An antibody at this site has to satisfy a row of acidic side chains while covering the exposed hydrophobic residues beside them, on helices bordered by loops that carry positive charges. The target is a DUF982 domain-containing protein from Oryzicola mucosus, and the binder is an antibody Fv. All structures and binding outcomes here come from computation, not experiment.

Target sequence: MDATQFAVPVRINTKDGVIREIYSAEDALEVLFDWPRRQGPLYEKALETCLIATVGGETAERAQNAFRLFSRASGILAKDMMYPKDRRRNHTRHL

Starting design: VH: EVQLQESGPSLVKPSQTLSLTCSVTGDSITGINSSWIRKFPGNKLEYMGYIGFDGNINYHPSLKSRISITRDTSKNQYYLQLNSVTTEDTATYYCARVLGMYWGQGTSVTVSS VL: DIVLTQSPATLSVTPGDSVSLSCRASQSVGGFVHWYQQKSHESPRLLIKYAKKLASGIPSRFSGSGSGTDFTLSINSVETEDFGMYFCQQMMGRIKTFGGGTKLEIK

Predicted structure:
């Protein structure tokens, strides 16, 4: 099967204030393809790993982690996703 | 199961506005990127544009001056308006999820006097 | 905009032949190409996702290859139901443009 489910969904904030749960590398690609600033090493890594995971060349765990890091750096990661590793208040206001 | 269904007029006069509706069932349009695509009589496909799950709008540059894609999340519908149509806009119009495999059946629109 | 050029425009074959259809992008699109089949009076049907991944329910005689700017759809031993139009689509650009298509027809 080509669907690569994340073990834990990545929870992101949308513009309308709703939490969106991203359950797979393919779902993450939908966010990345709509991203207005399609540049930077974290964006490129998330795009690459989710593509490779979708076609069977990368683990869902690595894709989930890359997408989570992108989401955090972009200021869209939900606060409850930050607890285990990062107590800092610097969830930046990046675009 | 996600389903998309186009509806609207099959005949529109030149200079008028073409208005189409895509009704979506089986998923919320706030979770998907929603697009319009058309096929011309010569079997050429044109990606017209999309409205993103977060409300972002992206139009094909050749259509930007006369296209509008909107949505009504309470009805789970999204819409195409194409202003100032000519006979060159005669095509089969499809709604489709941007990422993937869900296409409507298509609706044939003829622009003619 | 990213332009996709498909060749040949028409390919006439006998059932049982193996064929390759080309899609070339005007700039790199990585692996972000889909392939579709469209038969008369039907909606497009997704064949290949992301250049190489066979879509669900698609026969294994279809395969995709390529990355960057050059992409190929291969059909091993064409069957009578395979005749129709074939399109590539790039997903890298904001506007997901299509190639001009290749018509696969019976010789």
């Amino acid at each position: 099967m080509d669907a690569t489910q994340f073990a834990v969904p990545v929870r992101i904030n949308t513009k309308d204030g709703v939490i969106r749960e991203i359950y797979s590398a393919e779902d993450a690609l939908e966010v990345l393809f709509d991203w207005p600033r399609r540049q930077g090493p974290l964006y490129e890594k998330a795009l690459e790993t989710c593509l490779i995971a979708t076609v069977g060349g990368e683990t869902a765990e690595r894709a989930q982690n890359a997408f989570r890091l992108f989401s955090r750096a972009s200021g869209i990661l939900a606060k409850d996703m930050m607890y285990p590793k990062d107590r800092r208040r610097n969830h930046t206001r990046h675009l | 199961e996600v389903q998309l269904q186009e509806s609207g007029p099959s005949l529109v006069k030149p200079s008028q506005t073409l208005s189409l509706t895509c009704s979506v069932t089986g998923d919320s349009i706030t979770g998907i990127n929603s697009s319009w695509i058309r096929k011309f009589p010569g079997n050429k496909l044109e990606y017209m544009g999309y409205i993103g799950f977060d409300g972002n709008i992206n139009y094909h540059p050749s259509l930007k001056s006369r296209i509008s894609i909107t949505r009504d999340t309470s009805k789970n519908q999204y819409y195409l308006q194409l202003n100032s149509v000519t006979t060159e806009d005669t095509a089969t119009y499809y709604c489709a999820r941007v990422l993937g495999m869900y296409w409507g059946q298509g609706t044939s629109v003829t622009v003619s006097s | 905009d990213i332009v996709l050029t498909q060749s040949p425009a028409t390919l006439s074959v006998t059932p049982g032949d193996s064929v390759s259809l080309s899609c070339r992008a005007s700039q790199s699109v990585g692996g972000f190409v889909h392939w579709y089949q469209q038969k008369s009076h039907e909606s497009p049907r997704l064949l290949i996702k992301y250049a190489k991944k066979l879509a669900s329910g698609i026969p294994s005689r279809f395969s995709g290859s390529g990355s960057g700017t050059d992409f190929t759809l291969s059909i091993n031993s064409v069957e009578t139901e395979d005749f129709g139009m074939y399109f590539c689509q790039q997903m890298m650009g904001r506007i997901k443009t299509f190639g001009g298509g290749t018509k696969l027809e019976i010789k």

Numbering runs sequentially along each chain rather than following an antibody scheme. Binder residues are marked heavy-chain or light-chain, and all others belong to the target. Each step modifies the working design, the best variant up to that point, and is compared with it.

## Step 1

Heavy-chain D54S in CDR-H2 is paired with light-chain M92Y in CDR-L3. The aspartate lies against Thr14 and Lys15, close to the like charge of Asp16, while the methionine's backbone hydrogen-bonds to Arg38.

Predicted affinity is higher, and both substitutions are kept. The serine hydrogen-bonds to Asp34, and the tyrosine preserves the backbone bond. Relief of charge repulsion may contribute, but neither substitution is tested alone.

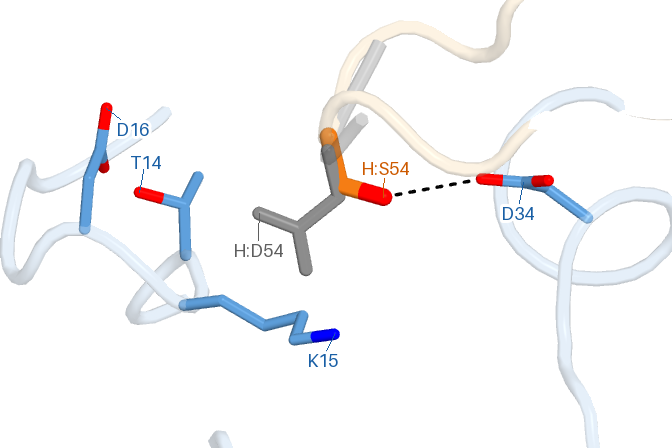
Heavy-chain D54S, with the old side chain gray, the new one orange, and target Thr14, Lys15, Asp16 and Asp34 blue. Here and below, any dashes link polar atoms that lie close in one sampled model; the discussion ignores those that don't recur across predictions.

## Step 2

Heavy-chain N58A accompanies light-chain Y50H/Y92F. The asparagine has no lasting contact, and light-chain Tyr92 meets Arg38 through its backbone. Light-chain Tyr50, in CDR-L2, hydrogen-bonds to Glu26 and covers Leu29, Leu51, Thr54 and Val55.

The variant is predicted to bind far worse and is dropped. It cannot be placed reliably on the target, but losing the broad coverage of light-chain Tyr50 is the likeliest cause.

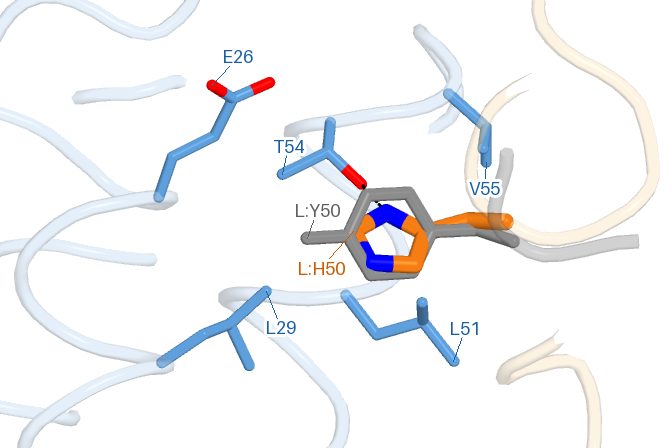
Light-chain Y50H with target Glu26, Leu29, Leu51, Thr54 and Val55.

## Step 3

Heavy-chain N33Q/S54D comes with light-chain G30L. The CDR-H1 asparagine hydrogen-bonds to Glu30 and the serine to Asp34, while the CDR-L1 glycine has no consistent partner.

The set is predicted to be neutral and is not adopted. Glutamine stays on Glu30, aspartate returns to Thr14 and Lys15, and leucine finds no steady contact. Heavy-chain Phe53 gains a backbone bond to Asp34 as heavy-chain Arg97 loses its Glu30 salt bridge, so gains and losses may cancel.

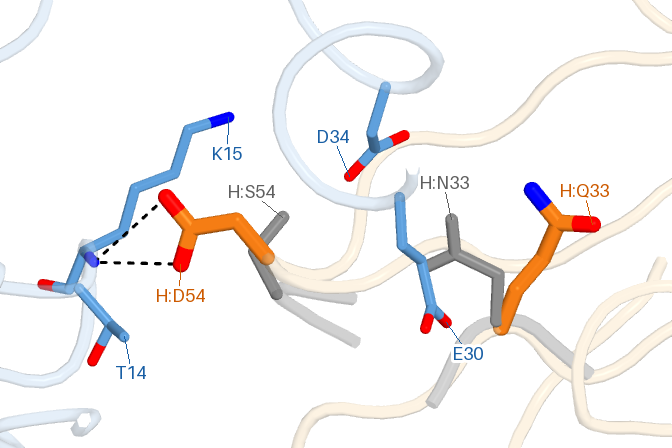
Heavy-chain N33Q/S54D with target Thr14, Lys15, Glu30 and Asp34.

## Step 4

Light-chain F32L/M91L/K96S alters CDR-L1 and CDR-L3. The phenylalanine rests on Leu29, Phe33, Leu47 and Leu51, the methionine grazes Phe33, and the lysine sits near the like charge of Arg38.

This combination is expected to reduce affinity sharply and is discarded. No dependable complex emerges. Leucine may cover the hydrophobic patch less fully than an aromatic ring, outweighing any relief of repulsion.

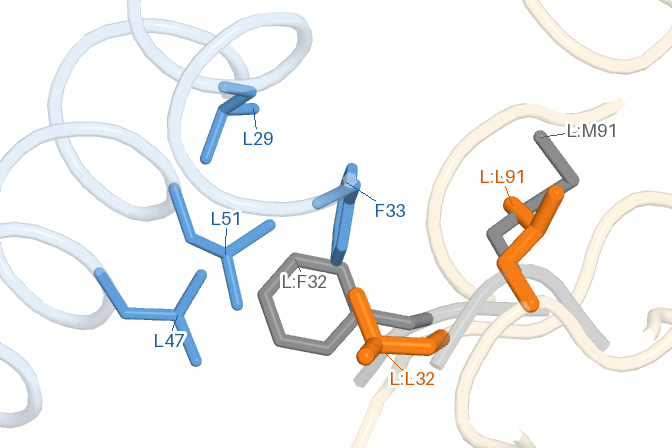
Light-chain F32L/M91L, overlaid on the working design's pose, with target Leu29, Phe33, Leu47 and Leu51.

## Step 5

In heavy-chain I32R/N33Q/S54D, the outgoing CDR-H1 isoleucine only brushes Glu30, the asparagine hydrogen-bonds to it, and the serine bonds to Asp34.

The variant is predicted to bind better and becomes the working design. Arginine forms salt bridges with Asp27 and Glu30, while heavy-chain Arg97 gives up its own to Glu30. The other two substitutions also appear in the neutral step 3, which points to arginine's match with the acidic helix as the probable gain.

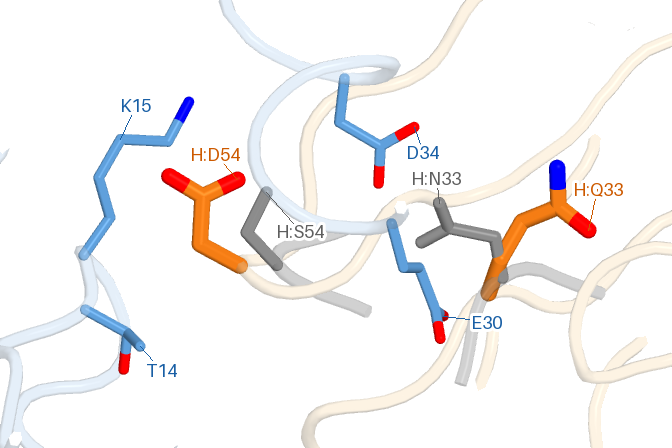
Heavy-chain N33Q/S54D beside target Thr14, Lys15, Glu30 and Asp34.

## Step 6

Heavy-chain G31R joins light-chain M91L/G93D. The heavy-chain glycine skims Arg20 and Glu30, the methionine now sits against Phe33, and the light-chain glycine skims Arg38.

Predicted affinity is about the same, so the working design stands. Arginine bonds to Arg20 through its backbone, leucine maintains the Phe33 contact, and aspartate hardly reaches Arg38. Neither new charge forms a salt bridge, which may explain the lack of effect.

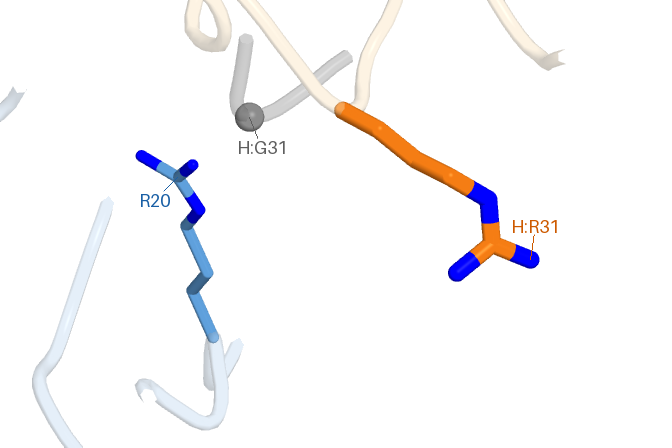
Heavy-chain G31R with target Arg20.

## Step 7

Heavy-chain T30L/F53Y is combined with light-chain K49L. The threonine lightly touches Arg20, and the CDR-H2 phenylalanine nestles among Ile12, Thr14, Val31, Asp34 and Trp35. The lysine, a framework residue, forms a salt bridge with Glu26.

Together they are predicted to be strongly deleterious and are rejected. There is no trustworthy pose to inspect, but leucine cannot pair with Glu26, and the added hydroxyl may fit poorly in a snug site.

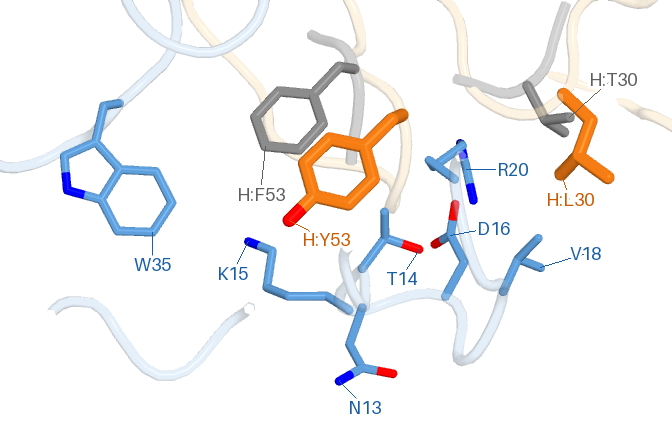
Heavy-chain T30L/F53Y, overlaid on the working design's pose, with target residues including Thr14, Arg20 and Trp35.

## Step 8

Heavy-chain R32D/N56Q replaces the arginine that bridges Asp27 and Glu30 and lengthens the CDR-H2 asparagine that hydrogen-bonds to Lys15.

Predicted affinity is far lower, and the pair is set aside. The binding geometry is uncertain, though a carboxylate facing two acidic residues would plausibly turn attraction into repulsion.

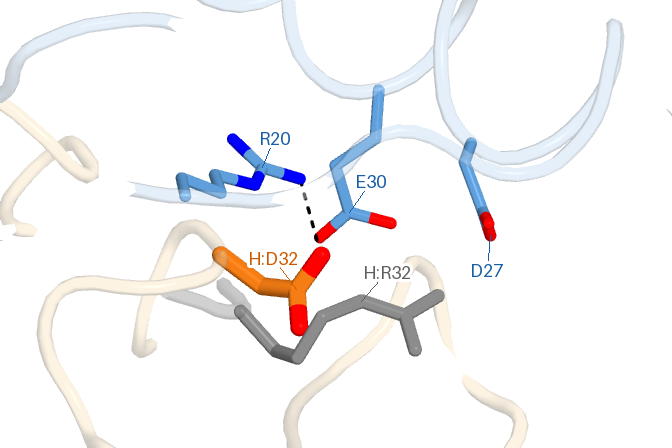
Heavy-chain R32D with target Arg20, Asp27 and Glu30.

## Step 9

Heavy-chain D54S is tried with light-chain F32L/R94K. The aspartate contacts Thr14 and Lys15, the phenylalanine covers Phe33, Leu47 and Leu51, and the CDR-L3 arginine bonds to the Pro36 backbone.

These substitutions are expected to hurt and are not kept. Serine makes a backbone bond to Lys15, lysine bonds to the Trp35 backbone, and leucine misses Leu47. Since the serine is part of the gain in step 1, suspicion falls on the light chain, where reduced hydrophobic coverage would also fit step 4.

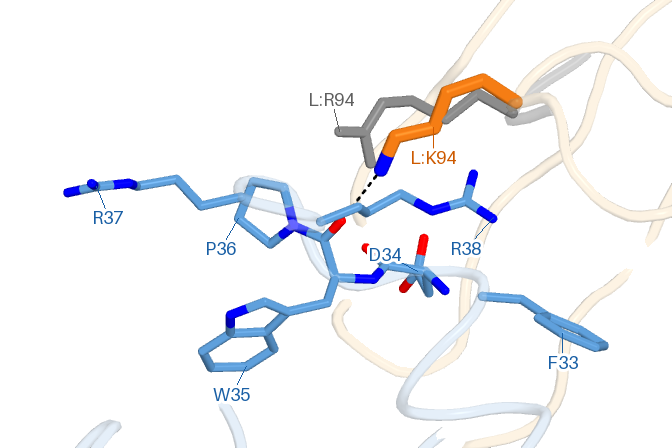
Light-chain R94K with the target segment from Phe33 to Arg38.

## Step 10

Heavy-chain T30E/N56Y goes with light-chain K49Y. The threonine lies at the edge of Arg20, the asparagine bonds to Lys15, and the lysine pairs with Glu26.

The variant is predicted to bind worse and is left behind. The pose shifts, with the light-chain tyrosine on Val55 and Gly56, the heavy-chain tyrosine on Asp34, and the glutamate unengaged. Heavy-chain Arg32 trades Glu30 for Glu26. Removing the lysine's charge may release an anchor, although its share cannot be separated.

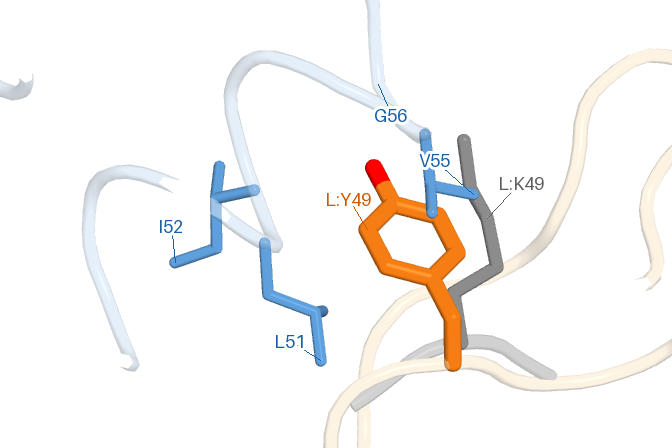
Light-chain K49Y, with the earlier binder overlaid on the new pose, near target Leu51, Ile52, Val55 and Gly56.

## Step 11

Light-chain K53T/M91F changes a CDR-L2 lysine that pairs with Glu26 and bonds to the Thr54 backbone, along with the methionine on Phe33.

The pair is expected to reduce affinity, so the working design is unchanged. Threonine keeps the Thr54 bond, and phenylalanine still contacts Phe33. The missing salt bridge is a reasonable explanation, though the bulkier ring could also matter.

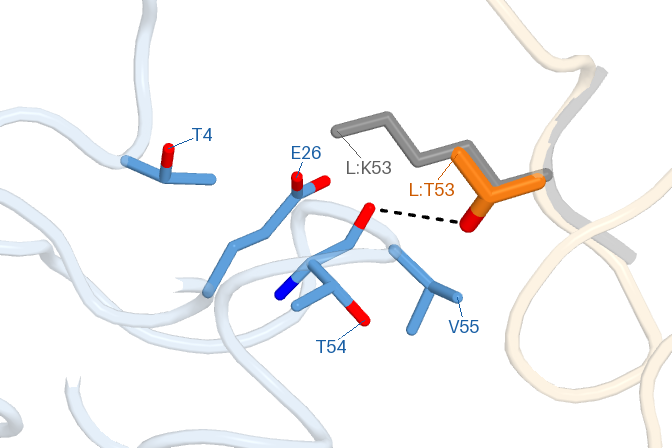
Light-chain K53T with target Thr4, Glu26, Thr54 and Val55.

## Step 12

Heavy-chain G31S/V98G is made alongside light-chain G30L. The heavy-chain glycine grazes Arg20 and Glu30, the CDR-H3 valine grazes Glu30, and the light-chain glycine has no stable contact.

The set is predicted to be beneficial, and all three are carried forward. Serine's backbone bonds to Arg20, leucine just reaches Leu51, and the new glycine has no regular partner. Heavy-chain Gln33 leaves Glu30 for the Phe33 backbone, heavy-chain Phe53 adds Arg20, and light-chain Phe32 adds Leu29. The direct contacts explain little, so the gain may come from neighboring residues resettling.

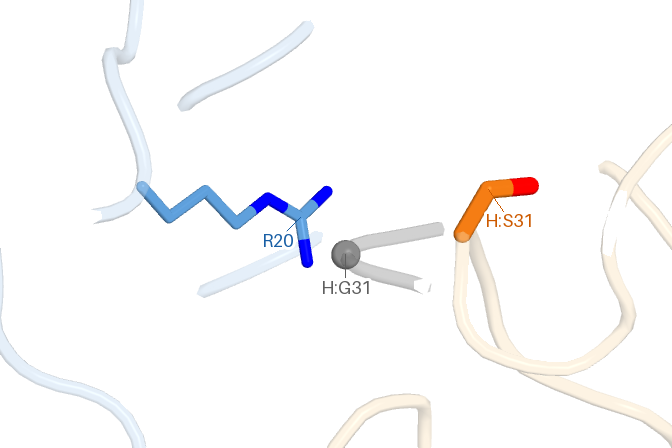
Heavy-chain G31S with target Arg20.

## Step 13

Heavy-chain F53W accompanies light-chain Y50R/G93N. The phenylalanine lies against Arg20, Val31 and Asp34, the tyrosine spans Glu26, Leu29, Leu51 and Thr54, and the glycine brushes Arg38.

Predicted affinity is much lower, and none is retained. With no credible pose, the reasons are tentative: tryptophan may be too large, and arginine may be a poor cover for two leucines despite the nearby Glu26.

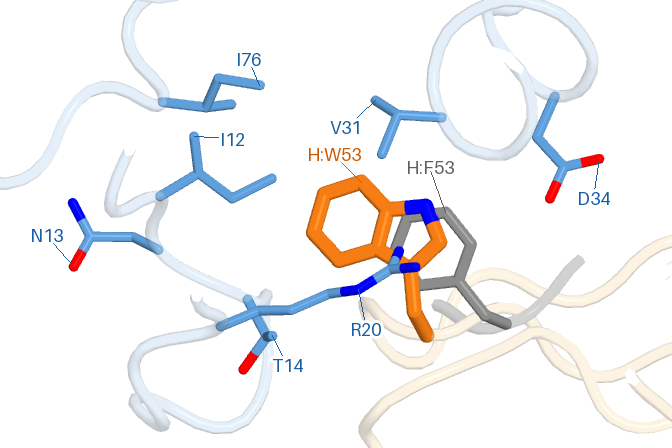
Heavy-chain F53W with target residues including Ile12, Thr14, Arg20, Val31 and Asp34.

## Step 14

Light-chain L30F/F32Y/K49R replaces the leucine bordering Leu51, the phenylalanine on Leu29, Phe33, Leu47 and Leu51, and the lysine paired with Glu26.

These changes are expected to hurt greatly and are dropped. Arginine preserves the salt bridge, and the new phenylalanine makes no persistent contact. Tyrosine bonds to the Leu47 backbone but loses Leu29, while heavy-chain hydrogen bonds to Phe33 and Asp34 are lost. A hydroxyl on the hydrophobic patch may disturb the fit, but the contacts do not fully explain so large a drop.

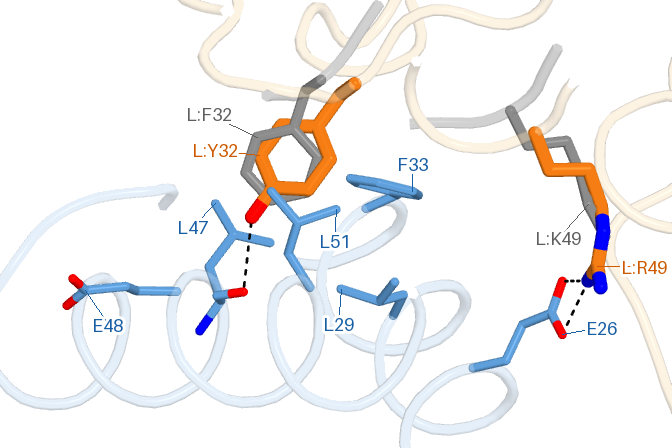
Light-chain F32Y/K49R with target residues including Glu26, Leu29, Phe33, Leu47 and Leu51.

## Step 15

Heavy-chain N56Y and light-chain R94Y replace residues that hydrogen-bond to Lys15 and the Pro36 backbone, respectively.

The variant is predicted to bind about as well and is not taken up. Both bonds disappear, with the heavy-chain tyrosine resting on Pro36 and the light-chain one skimming Pro36 and Arg38. Either these bonds contribute little or the new packing compensates.

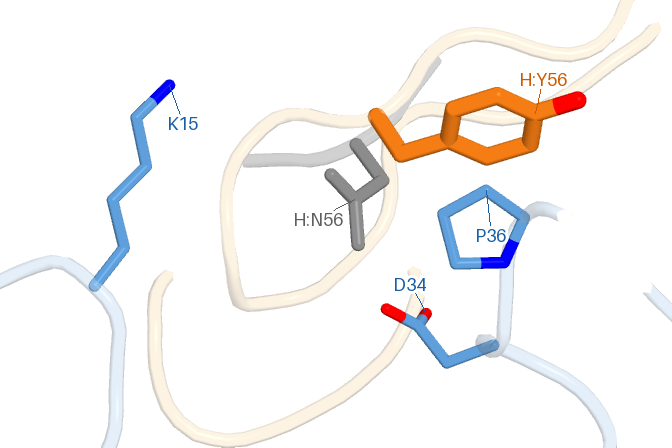
Heavy-chain N56Y with target Lys15, Asp34 and Pro36.

## Step 16

Heavy-chain G52K comes with light-chain G31N/K49S. The glycines make glancing contact with Asp34 and Leu51, respectively, and the lysine pairs with Glu26.

The combination is predicted to be highly deleterious and is discarded. Its placement on the target is unresolved. Serine cannot supply the salt bridge, and side chains added at either glycine may crowd the interface.

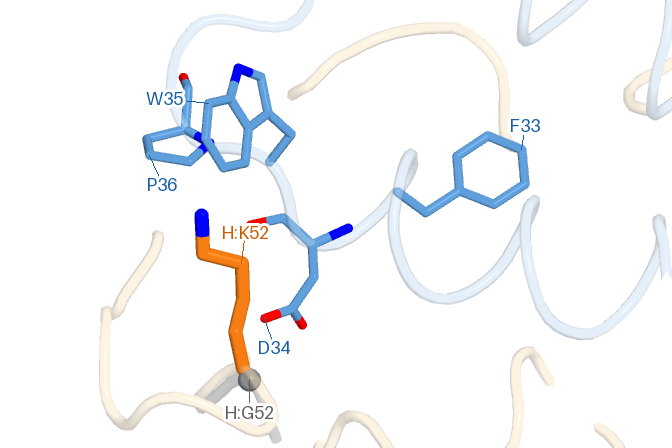
Heavy-chain G52K, overlaid on the working design's pose, with target Phe33, Asp34, Trp35 and Pro36.

## The resulting design

The best design overall comes from step 12 and differs from the start by heavy-chain G31S/I32R/N33Q/V98G and light-chain G30L/M92Y. It is predicted to bind far better than the start, and its interface is modelled with moderate confidence.

Final design: VH: EVQLQESGPSLVKPSQTLSLTCSVTGDSITSRQSSWIRKFPGNKLEYMGYIGFDGNINYHPSLKSRISITRDTSKNQYYLQLNSVTTEDTATYYCARGLGMYWGQGTSVTVSS VL: DIVLTQSPATLSVTPGDSVSLSCRASQSVLGFVHWYQQKSHESPRLLIKYAKKLASGIPSRFSGSGSGTDFTLSINSVETEDFGMYFCQQMYGRIKTFGGGTKLEIK

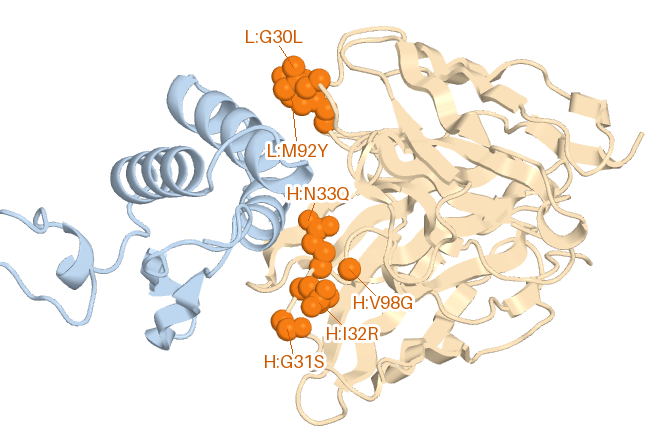
The final complex, with the target pale blue, the binder pale orange, and side chains that differ from the start as orange spheres.

## What the predictions favor

The predictions favor positive charge along the acidic helix: heavy-chain Arg32 facing Glu30, and light-chain Lys49 and Lys53 facing Glu26. They also favor aromatic cover, with light-chain Phe32 and Tyr50 sharing the patch of Leu29, Phe33, Leu47 and Leu51, and heavy-chain Phe53 lying against Arg20, Val31 and Asp34. Heavy-chain Leu99 and light-chain Met91 add nonpolar contact with Phe33, while light-chain Tyr92 reaches Leu47 and hydrogen-bonds to Glu44.

Heavy-chain positions 31 and 56 and light-chain position 94 appear more tolerant. Because substitutions come in groups, each preference is an inference. On that basis, the predictions argue against removing or reversing the positive charges that face the helix, and against resizing or adding polarity to light-chain Phe32, light-chain Tyr50 or heavy-chain Phe53.